The target is an alphaproteobacterial oxidoreductase probably involved in sulfite reduction.

Target sequence: MQLIRNGAFVALDFPTVADDEALPEGPAIVSLERWQAERETLRARNTPIGVRLKSGQEPSVIVDDLDKLAVVALELPIFRNGRAYSYARLLRERYGYKGEVRAVGNVLRDQFHFMVRCGFDALEVADNITPDIWAKNVGVFSYSYQPATDGREPVLSLRQRLAQRAASREAV

Starting minibinder: SFAELREEVDDLMIRAFSLYAEADAGDDPELDAFMNEVFAEFMGERGQSPEGEAALRRARREARELIRRLERELRRQR

Here is the predicted structure of the unmutated complex.
């Protein structure tokens, strides 16, 4: 697995730790169940921590903890993956979460553009995803890095950027 | 144009996901099933062709209907 963060390929960080395993000294992601069971201890850590939410685990259950979470990882199932997008919208639009929203699980190249539009700023992707594949599938990412989590673009409309990118790729 | 249609459908789907989250519609099996059906159509064929344009027009109609249902649900909750 590789990590794309804010459009850049970076080292995969925040290892997921099993519920019965000791936490590392560095950054880690834990299950919602572990977060809830060890909440006071985990909130007190001096190192960054994140929570992984499965489909069906709504962000509302961690809303009071968002100031302590560096990462909220949203799991995409193989089928019926619409919930993960609604969770990203809830985090960004309703709760104003400014930390990392990471897509994990069944993350496919056709989803890259719309994931960025919805508020995902990090994606765990398969090893065969190249920078060229990312660029072709994100479309407008290099010109619309300031995601329109609520729809409006200040300089060029998203429509204009998408048309420009499509024309440019056809020529190449 | 095709690019304008794609952007319009993208905007509708972002709005639909925002309303879906606001209404907590995941607890409604019929709305959840309809949302996932609409999303599957939305993620389908996107090529600039008669088939791709027809698919986007279907996705637009379905997204508008989903938005209407979600707005109705939000009004009912108030």
């Amino acid at each position: 697995m590789q990590l794309i963060r804010n459009g850049a390929f970076v080292a995969l960080d925040f290892p997921t730790v099993a519920d019965d395993e000791a936490l590392p000294e560095g950054p880690a992601i834990v299950s919602l169940e572990r977060w809830q069971a060890e909440r006071e201890t985990l909130r007190a850590r001096n190192t960054p921590i994140g929570v992984r939410l499965k489909s069906g685990q709504e962000p509302s259950v961690i809303v009071d903890d968002l100031d302590k979470l560096a990462v909220v990882a949203l799991e995409l199932p193989i089928f019926r993956n619409g919930r993960a997008y609604s969770y990203a919208r809830l985090l960004r639009e309703r709760y104003g979460y400014k930390g990392e929203v990471r897509a994990v699980g069944n993350v496919l190249r056709d989803q890259f553009h719309f994931m960025v539009r919805c508020g995902f700023d990090a994606l765990e992707v398969a090893d065969n995803i190249t920078p060229d594949i990312w660029a072709k599938n994100v479309g407008v990412f290099s010109y619309s890095y300031q995601p329109a989590t609520d729809g409006r673009e200040p300089v060029l409309s998203l429509r204009q950027r998408l048309a420009q990118r499509a024309a440019s790729r056809e020529a190449v | 144009s095709f690019a304008e249609l794609r952007e319009e459908v993208d905007d509708l789907m972002i709005r639909a996901f925002s309303l879906y989250a606001e209404a907590d519609a995941g607890d409604d099996p019929e709305l959840d099933a309809f949302m996932n059906e609409v999303f599957a159509e939305f993620m389908g064929e996107r090529g600039q062709s008669p088939e791709g344009e027809a698919a986007l027009r279907r996705a637009r109609r379905e997204a508008r209907e989903l938005i209407r249902r979600l707005e109705r649900e939000l009004r009912r909750q108030r």

All structures and binding outcomes described here are computed predictions, and none has been measured.

The first mutant combines Arg6Tyr and Asp10Ala in the binder's first helix with Phe39Glu in its second, and its predicted affinity is lower. Phe39 rests against the target's Gly82, Tyr85 and Phe114, whereas glutamate offers only a hydrogen bond to the Gly82 backbone. Ala10 trades a hydrogen bond to target His113 for packing against Arg117, Tyr6 picks up target His113 and Phe141, and the binder shifts. Putting a charge on an aromatic patch is a likely cost, though the mutations cannot be separated. The starting design remains the parent sequence.

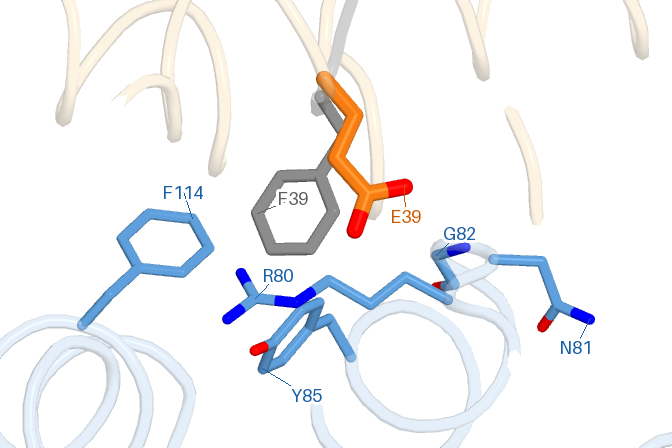
Phe39Glu beside target Gly82, Tyr85 and Phe114, with the old side chain gray, the new one orange and target residues blue. Throughout, dashed lines are the polar contacts of just the one model drawn; the description keeps to bonds found in a majority of the models.

Phe17Asn, in the first helix, is predicted to bind far more weakly. The phenyl ring lies across target Gly82, Tyr85, Ser86 and Phe114. Asparagine keeps Tyr85 and hydrogen-bonds to Ser86 but lets go of Gly82 and Phe114, and in the shifted pose binder Asp10 loses target His113. New polar bonds apparently cannot replace the surface that a ring covers.

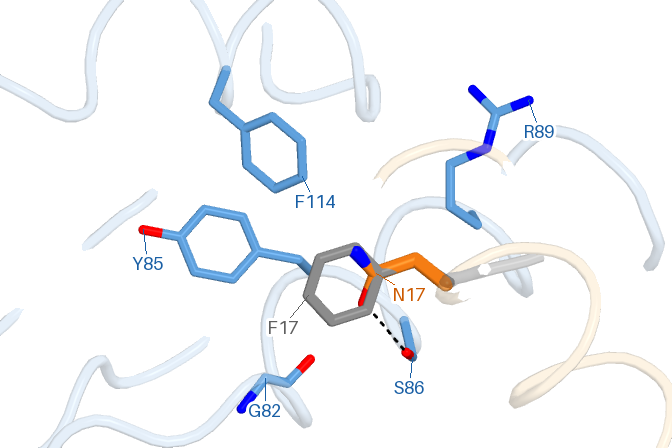
Phe17Asn among target Gly82, Tyr85, Ser86 and Phe114.

Asp10Glu comes out ahead in the prediction. Glutamate preserves the hydrogen bond to target His113, adds a salt bridge to Arg117, and lies against Phe114 and Arg117. Since the charge is unchanged, the benefit probably comes from the reach of the extra methylene. This mutant becomes the parent sequence.

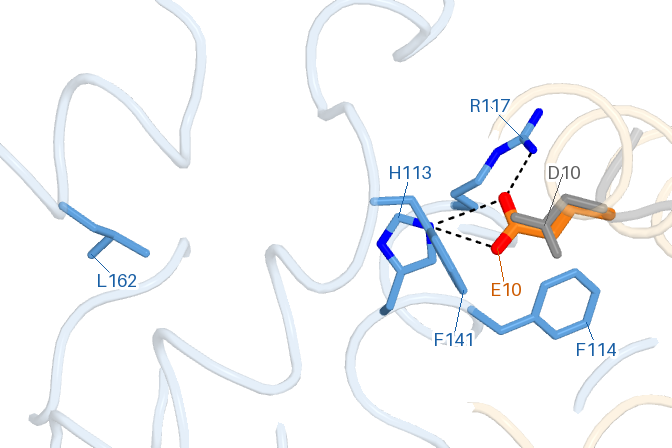
Asp10Glu with target His113, Phe114 and Arg117.

In the second helix, Phe42Val is inferior by the score. Phe42 touches target Phe114, while the short, branched valine finds no lasting partner. Binder Met43 gains contact with Phe114, and binder Glu10 stops packing against target Arg117. The methionine seems an inadequate substitute for an aromatic neighbor, and Phe42 stays.

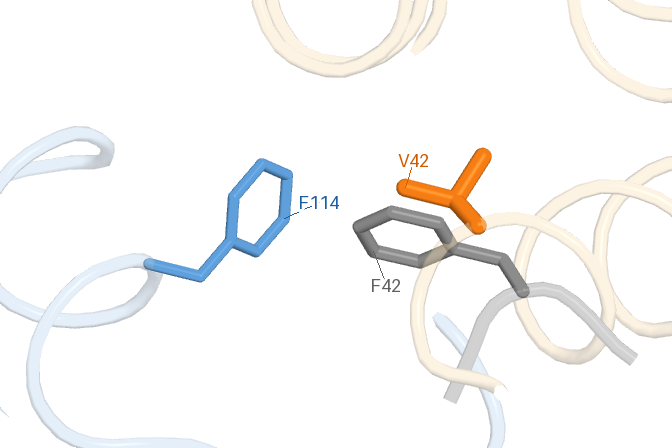
Phe42Val near target Phe114.

Asp24Arg, in the loop between these helices, leaves predicted affinity essentially unchanged. It removes a negative charge from beside target Glu58, and the arginine hydrogen-bonds to target Ser60. Binder Met35 also meets target Arg83, but binder Asp27 now approaches Glu58, so one repulsion may simply replace another. The mutation is not adopted here.

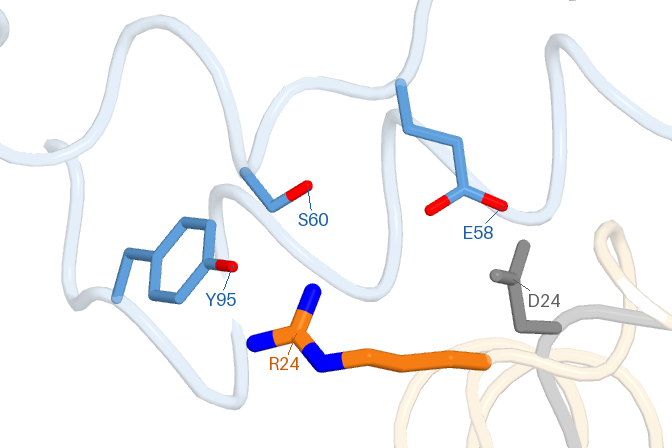
Asp24Arg with target Glu58, Ser60 and Tyr95.

Together, Glu7Asp and Glu22Tyr in the first helix and Asp32Lys in the second come out far behind in the prediction. Asp32 forms a salt bridge with target Arg83, and lysine turns that attraction into a meeting of positive charges. Tyr22 settles against target Glu93 and Arg94, where glutamate only grazes Arg94, and residue 7 stays at the fringe of target Arg117. The pose also moves. The charge reversal is the most plausible culprit, although it is not tested alone.

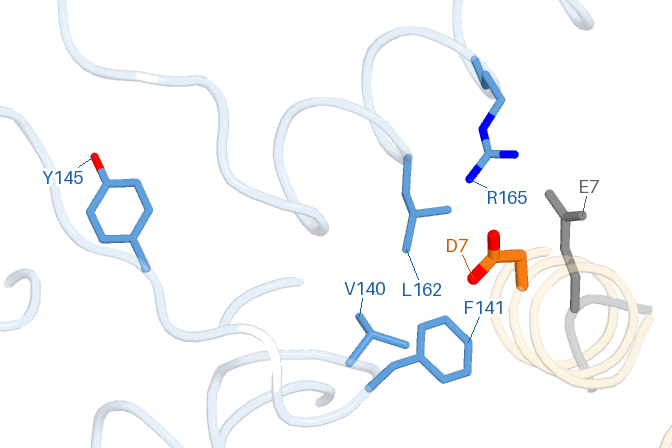
Glu7Asp near target Phe141, Tyr145 and Arg165.

Arg6Leu, Glu10Ser and Tyr20His, all in the first helix, give a lower predicted affinity. Serine still hydrogen-bonds to target His113 but lacks the charge and length to engage Arg117 and Phe114. Leu6 loses the arginine's contact with target Phe141, while His20 turns a glancing contact with target Ser86 into a hydrogen bond. The binder repositions, and its Asp27 takes over from Asp32 in pairing with target Arg83. The loss fits a preference for glutamate at position 10 without proving it.

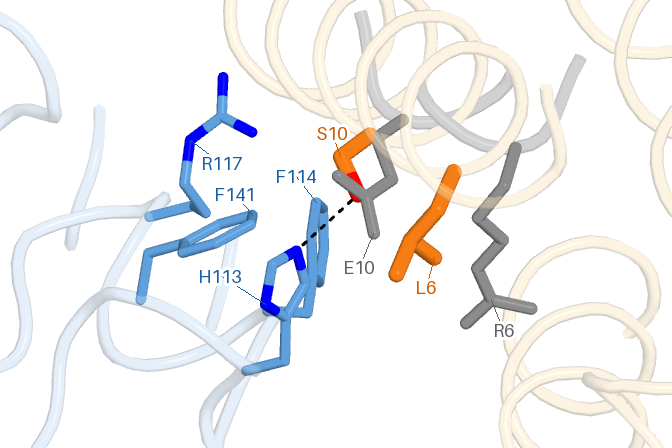
Glu10Ser and Arg6Leu with target His113, Phe114, Arg117 and Phe141.

With Glu7Asp and Phe17Leu, the binder is predicted to bind much more weakly. Leucine retains target Tyr85, Ser86 and Phe114 but misses Gly82, and either acid at position 7 only brushes target Arg117. That is a small change in contacts for so large a drop. Position 17 may need a flat ring as well as hydrophobic bulk, but Glu7Asp has now appeared in two steep declines and cannot be excused.

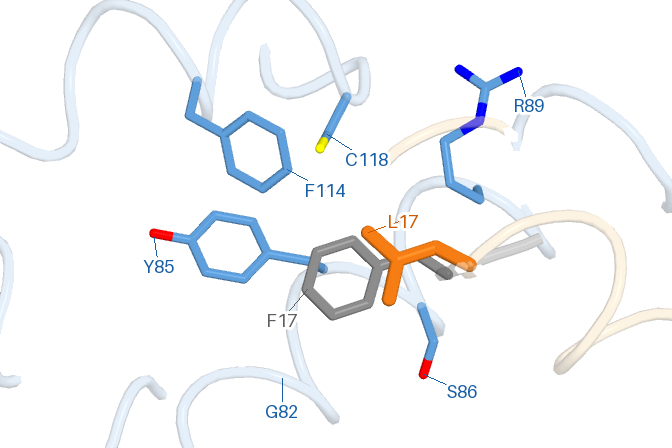
Phe17Leu among target Gly82, Tyr85, Ser86 and Phe114.

Pairing Phe17Glu with Met43Tyr, in the second helix, gives a mutant that is far inferior by the score. In the parent sequence, Phe17 covers the patch around target Tyr85 and Phe114, and Met43 touches target Gln111. The mutant cannot be placed reliably, so there are no new contacts to read. Burying a carboxylate on that patch would be costly, but this is an inference from chemistry alone.

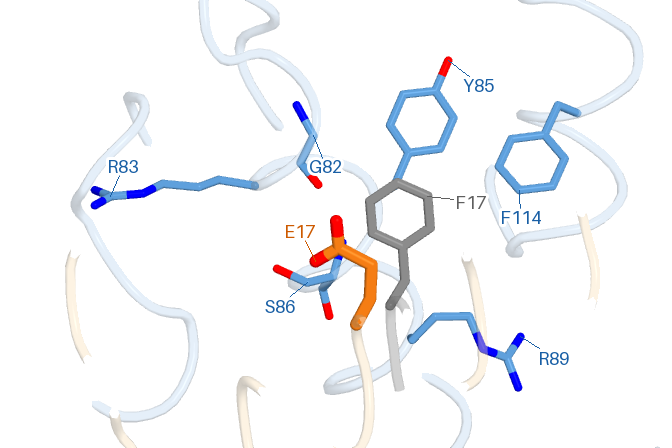
Phe17Glu laid onto the parent sequence's pose, with target Gly82, Tyr85, Ser86 and Phe114.

Ala21Gly in the first helix, with Gly44Ser in the second, is predicted to bind more tightly. Ala21 sits against target Ser86 and Leu90, which glycine hardly reaches, and position 44 has no stable target contact before or after. Elsewhere, binder Glu22 gains a backbone hydrogen bond with target Arg94, and binder Met35 meets target Arg83. The helices may settle a little differently, but contacts at the mutated sites do not explain the gain. Both mutations join the parent sequence.

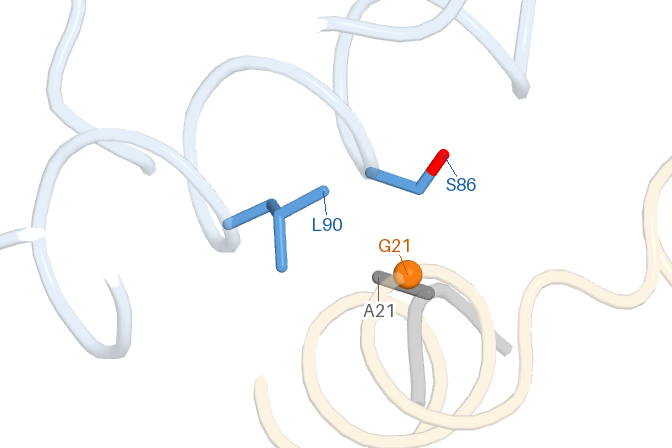
Ala21Gly beside target Ser86 and Leu90.

For Glu10Asp with Tyr20Arg, predicted affinity is much lower. Asp10 keeps the bonds to target His113 and Arg117 but loses Phe114, and Arg20 only skims target Ser86, against which the tyrosine rests. Binder Glu22 also loses its bond to target Arg94, and binder Met35 leaves target Gly82 and Arg83. Thinner packing probably matters, and an added positive charge may suit this arginine-rich surface poorly, but neither mutation can be singled out.

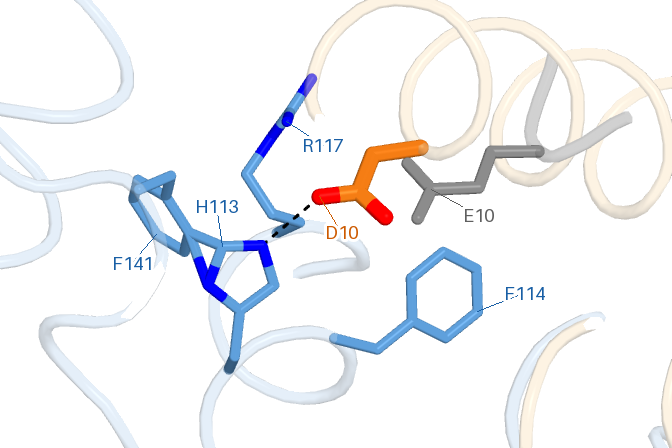
Glu10Asp with target His113, Phe114 and Arg117.

Phe17His on its own comes out behind in the prediction. The imidazole retains the phenyl ring's contacts with target Gly82, Tyr85, Ser86 and Phe114, and adds hydrogen bonds to Gly82 and Ser86. In the binder's second helix, Phe39 gains target Asn81, but Met35 loses target Gly82 and Arg83, and Asn36 loses target Arg80. Those losses may account for the decline, while keeping a ring may explain why it is milder than with asparagine.

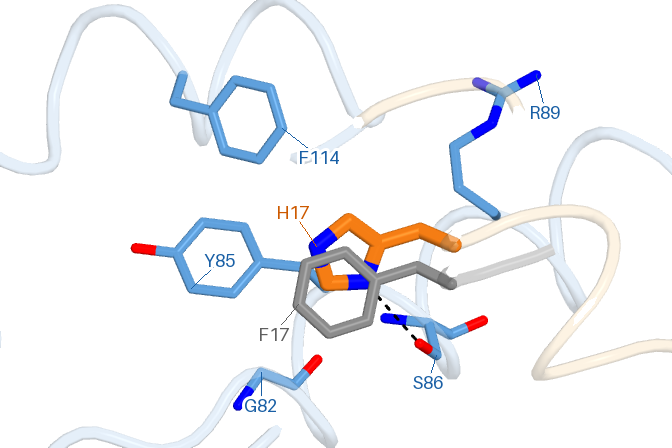
Phe17His among target Gly82, Tyr85, Ser86 and Phe114.

Combining Phe17His, Asp24Arg and Phe39His gives a higher predicted affinity. Both histidines keep the packing of the phenylalanines they replace, including target Gly82, Tyr85 and Phe114, and His17 hydrogen-bonds to target Ser86. Arg24 now forms a salt bridge with target Glu58 in place of the aspartate's repulsion. Binder Ala40 takes over target Arg80 from Asn36, and binder Met43 gains target Phe79 and Phe114. Neither Phe17His nor Asp24Arg helps when tried singly, and Phe39His is never isolated, so the gain belongs to the combination. All three enter the parent sequence.

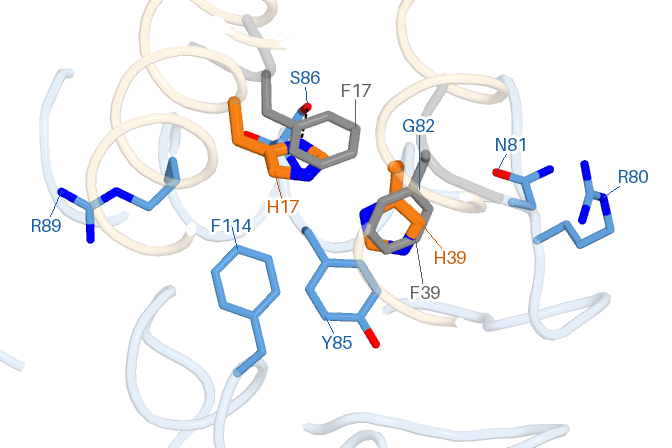
Phe17His and Phe39His with target Gly82, Tyr85, Ser86 and Phe114.

A mutant carrying Arg24Lys, Asp32Glu and Ser44Asp is inferior by the score. Lysine keeps the positive charge but loses the salt bridge, making only faint contact with target Glu58 and Ser60. Glu32 still pairs with target Arg83, Asp44 gives up the serine's slight contact with target Phe79 and Arg80, and binder Met35 comes away from target Gly82 and Arg83. The lost bridge and packing are both plausible causes.

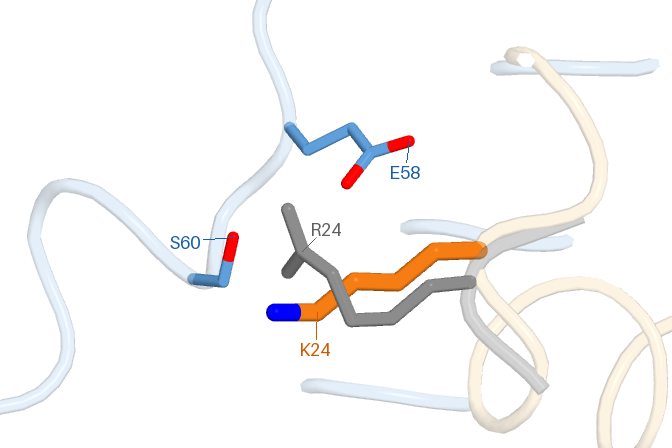
Arg24Lys near target Glu58 and Ser60.

Arg24Phe is predicted to bind more weakly. The ring lies against target Glu58 but cannot pair with its charge as arginine does. Binder Met35 again loses target Gly82 and Arg83, and relief of the repulsion between binder Asp27 and Glu58 apparently does not make up the difference. Arg24 stays.

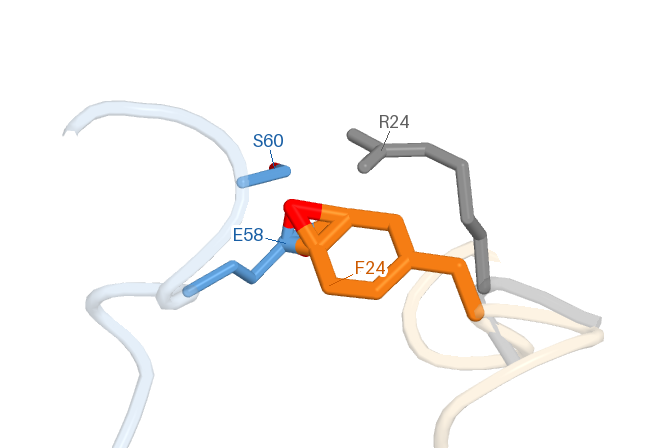
Arg24Phe near target Glu58 and Ser60.

The best design overall carries Asp10Glu, Phe17His, Ala21Gly, Asp24Arg, Phe39His and Gly44Ser. Its predicted affinity is far higher than that of the starting design, and its interface is modelled with confidence.

Final sequence: SFAELREEVEDLMIRAHSLYGEARAGDDPELDAFMNEVHAEFMSERGQSPEGEAALRRARREARELIRRLERELRRQR

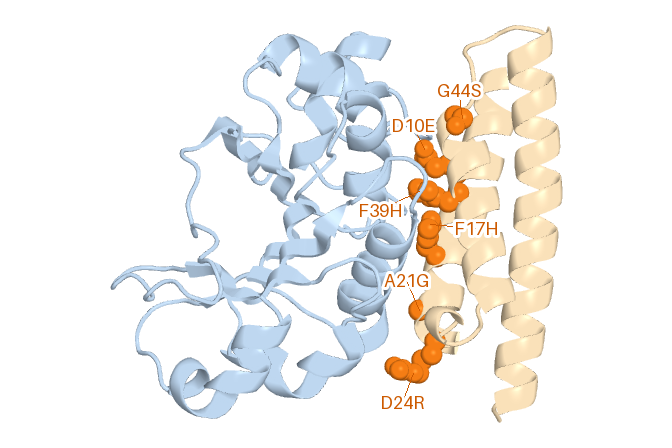
The final complex, with the target pale blue, the binder pale orange and side chains that differ from the start as orange spheres.

Against this target, the predictions favor flat rings at binder positions 17 and 39, covering target Gly82, Tyr85 and Phe114. Phenylalanines serve, and histidines come out ahead when introduced together with Arg24. Binder Phe42, Met13, Ile14 and Met43 complete the hydrophobic surround of target Phe114, while binder Met35 and Tyr20 rest against target Arg83 and Ser86, respectively. Gly21 and Ser44 in the binder are favored as a pair, for unclear reasons.

Around that core, the predictions favor complementary charges with enough reach. Binder Glu10 engages target His113 and Arg117, and binder Asp11, Glu22 and Asp32 pair with target Arg117, Arg94 and Arg83 in turn. Opposite the target's acidic Glu58, the final design prefers arginine at position 24. The mutants that fall behind suggest avoiding ringless residues at binder positions 17 and 39, shorter side chains at 10 and 42, and a positive charge facing target Arg83, although several of these warnings rest on mutations tested only in combination.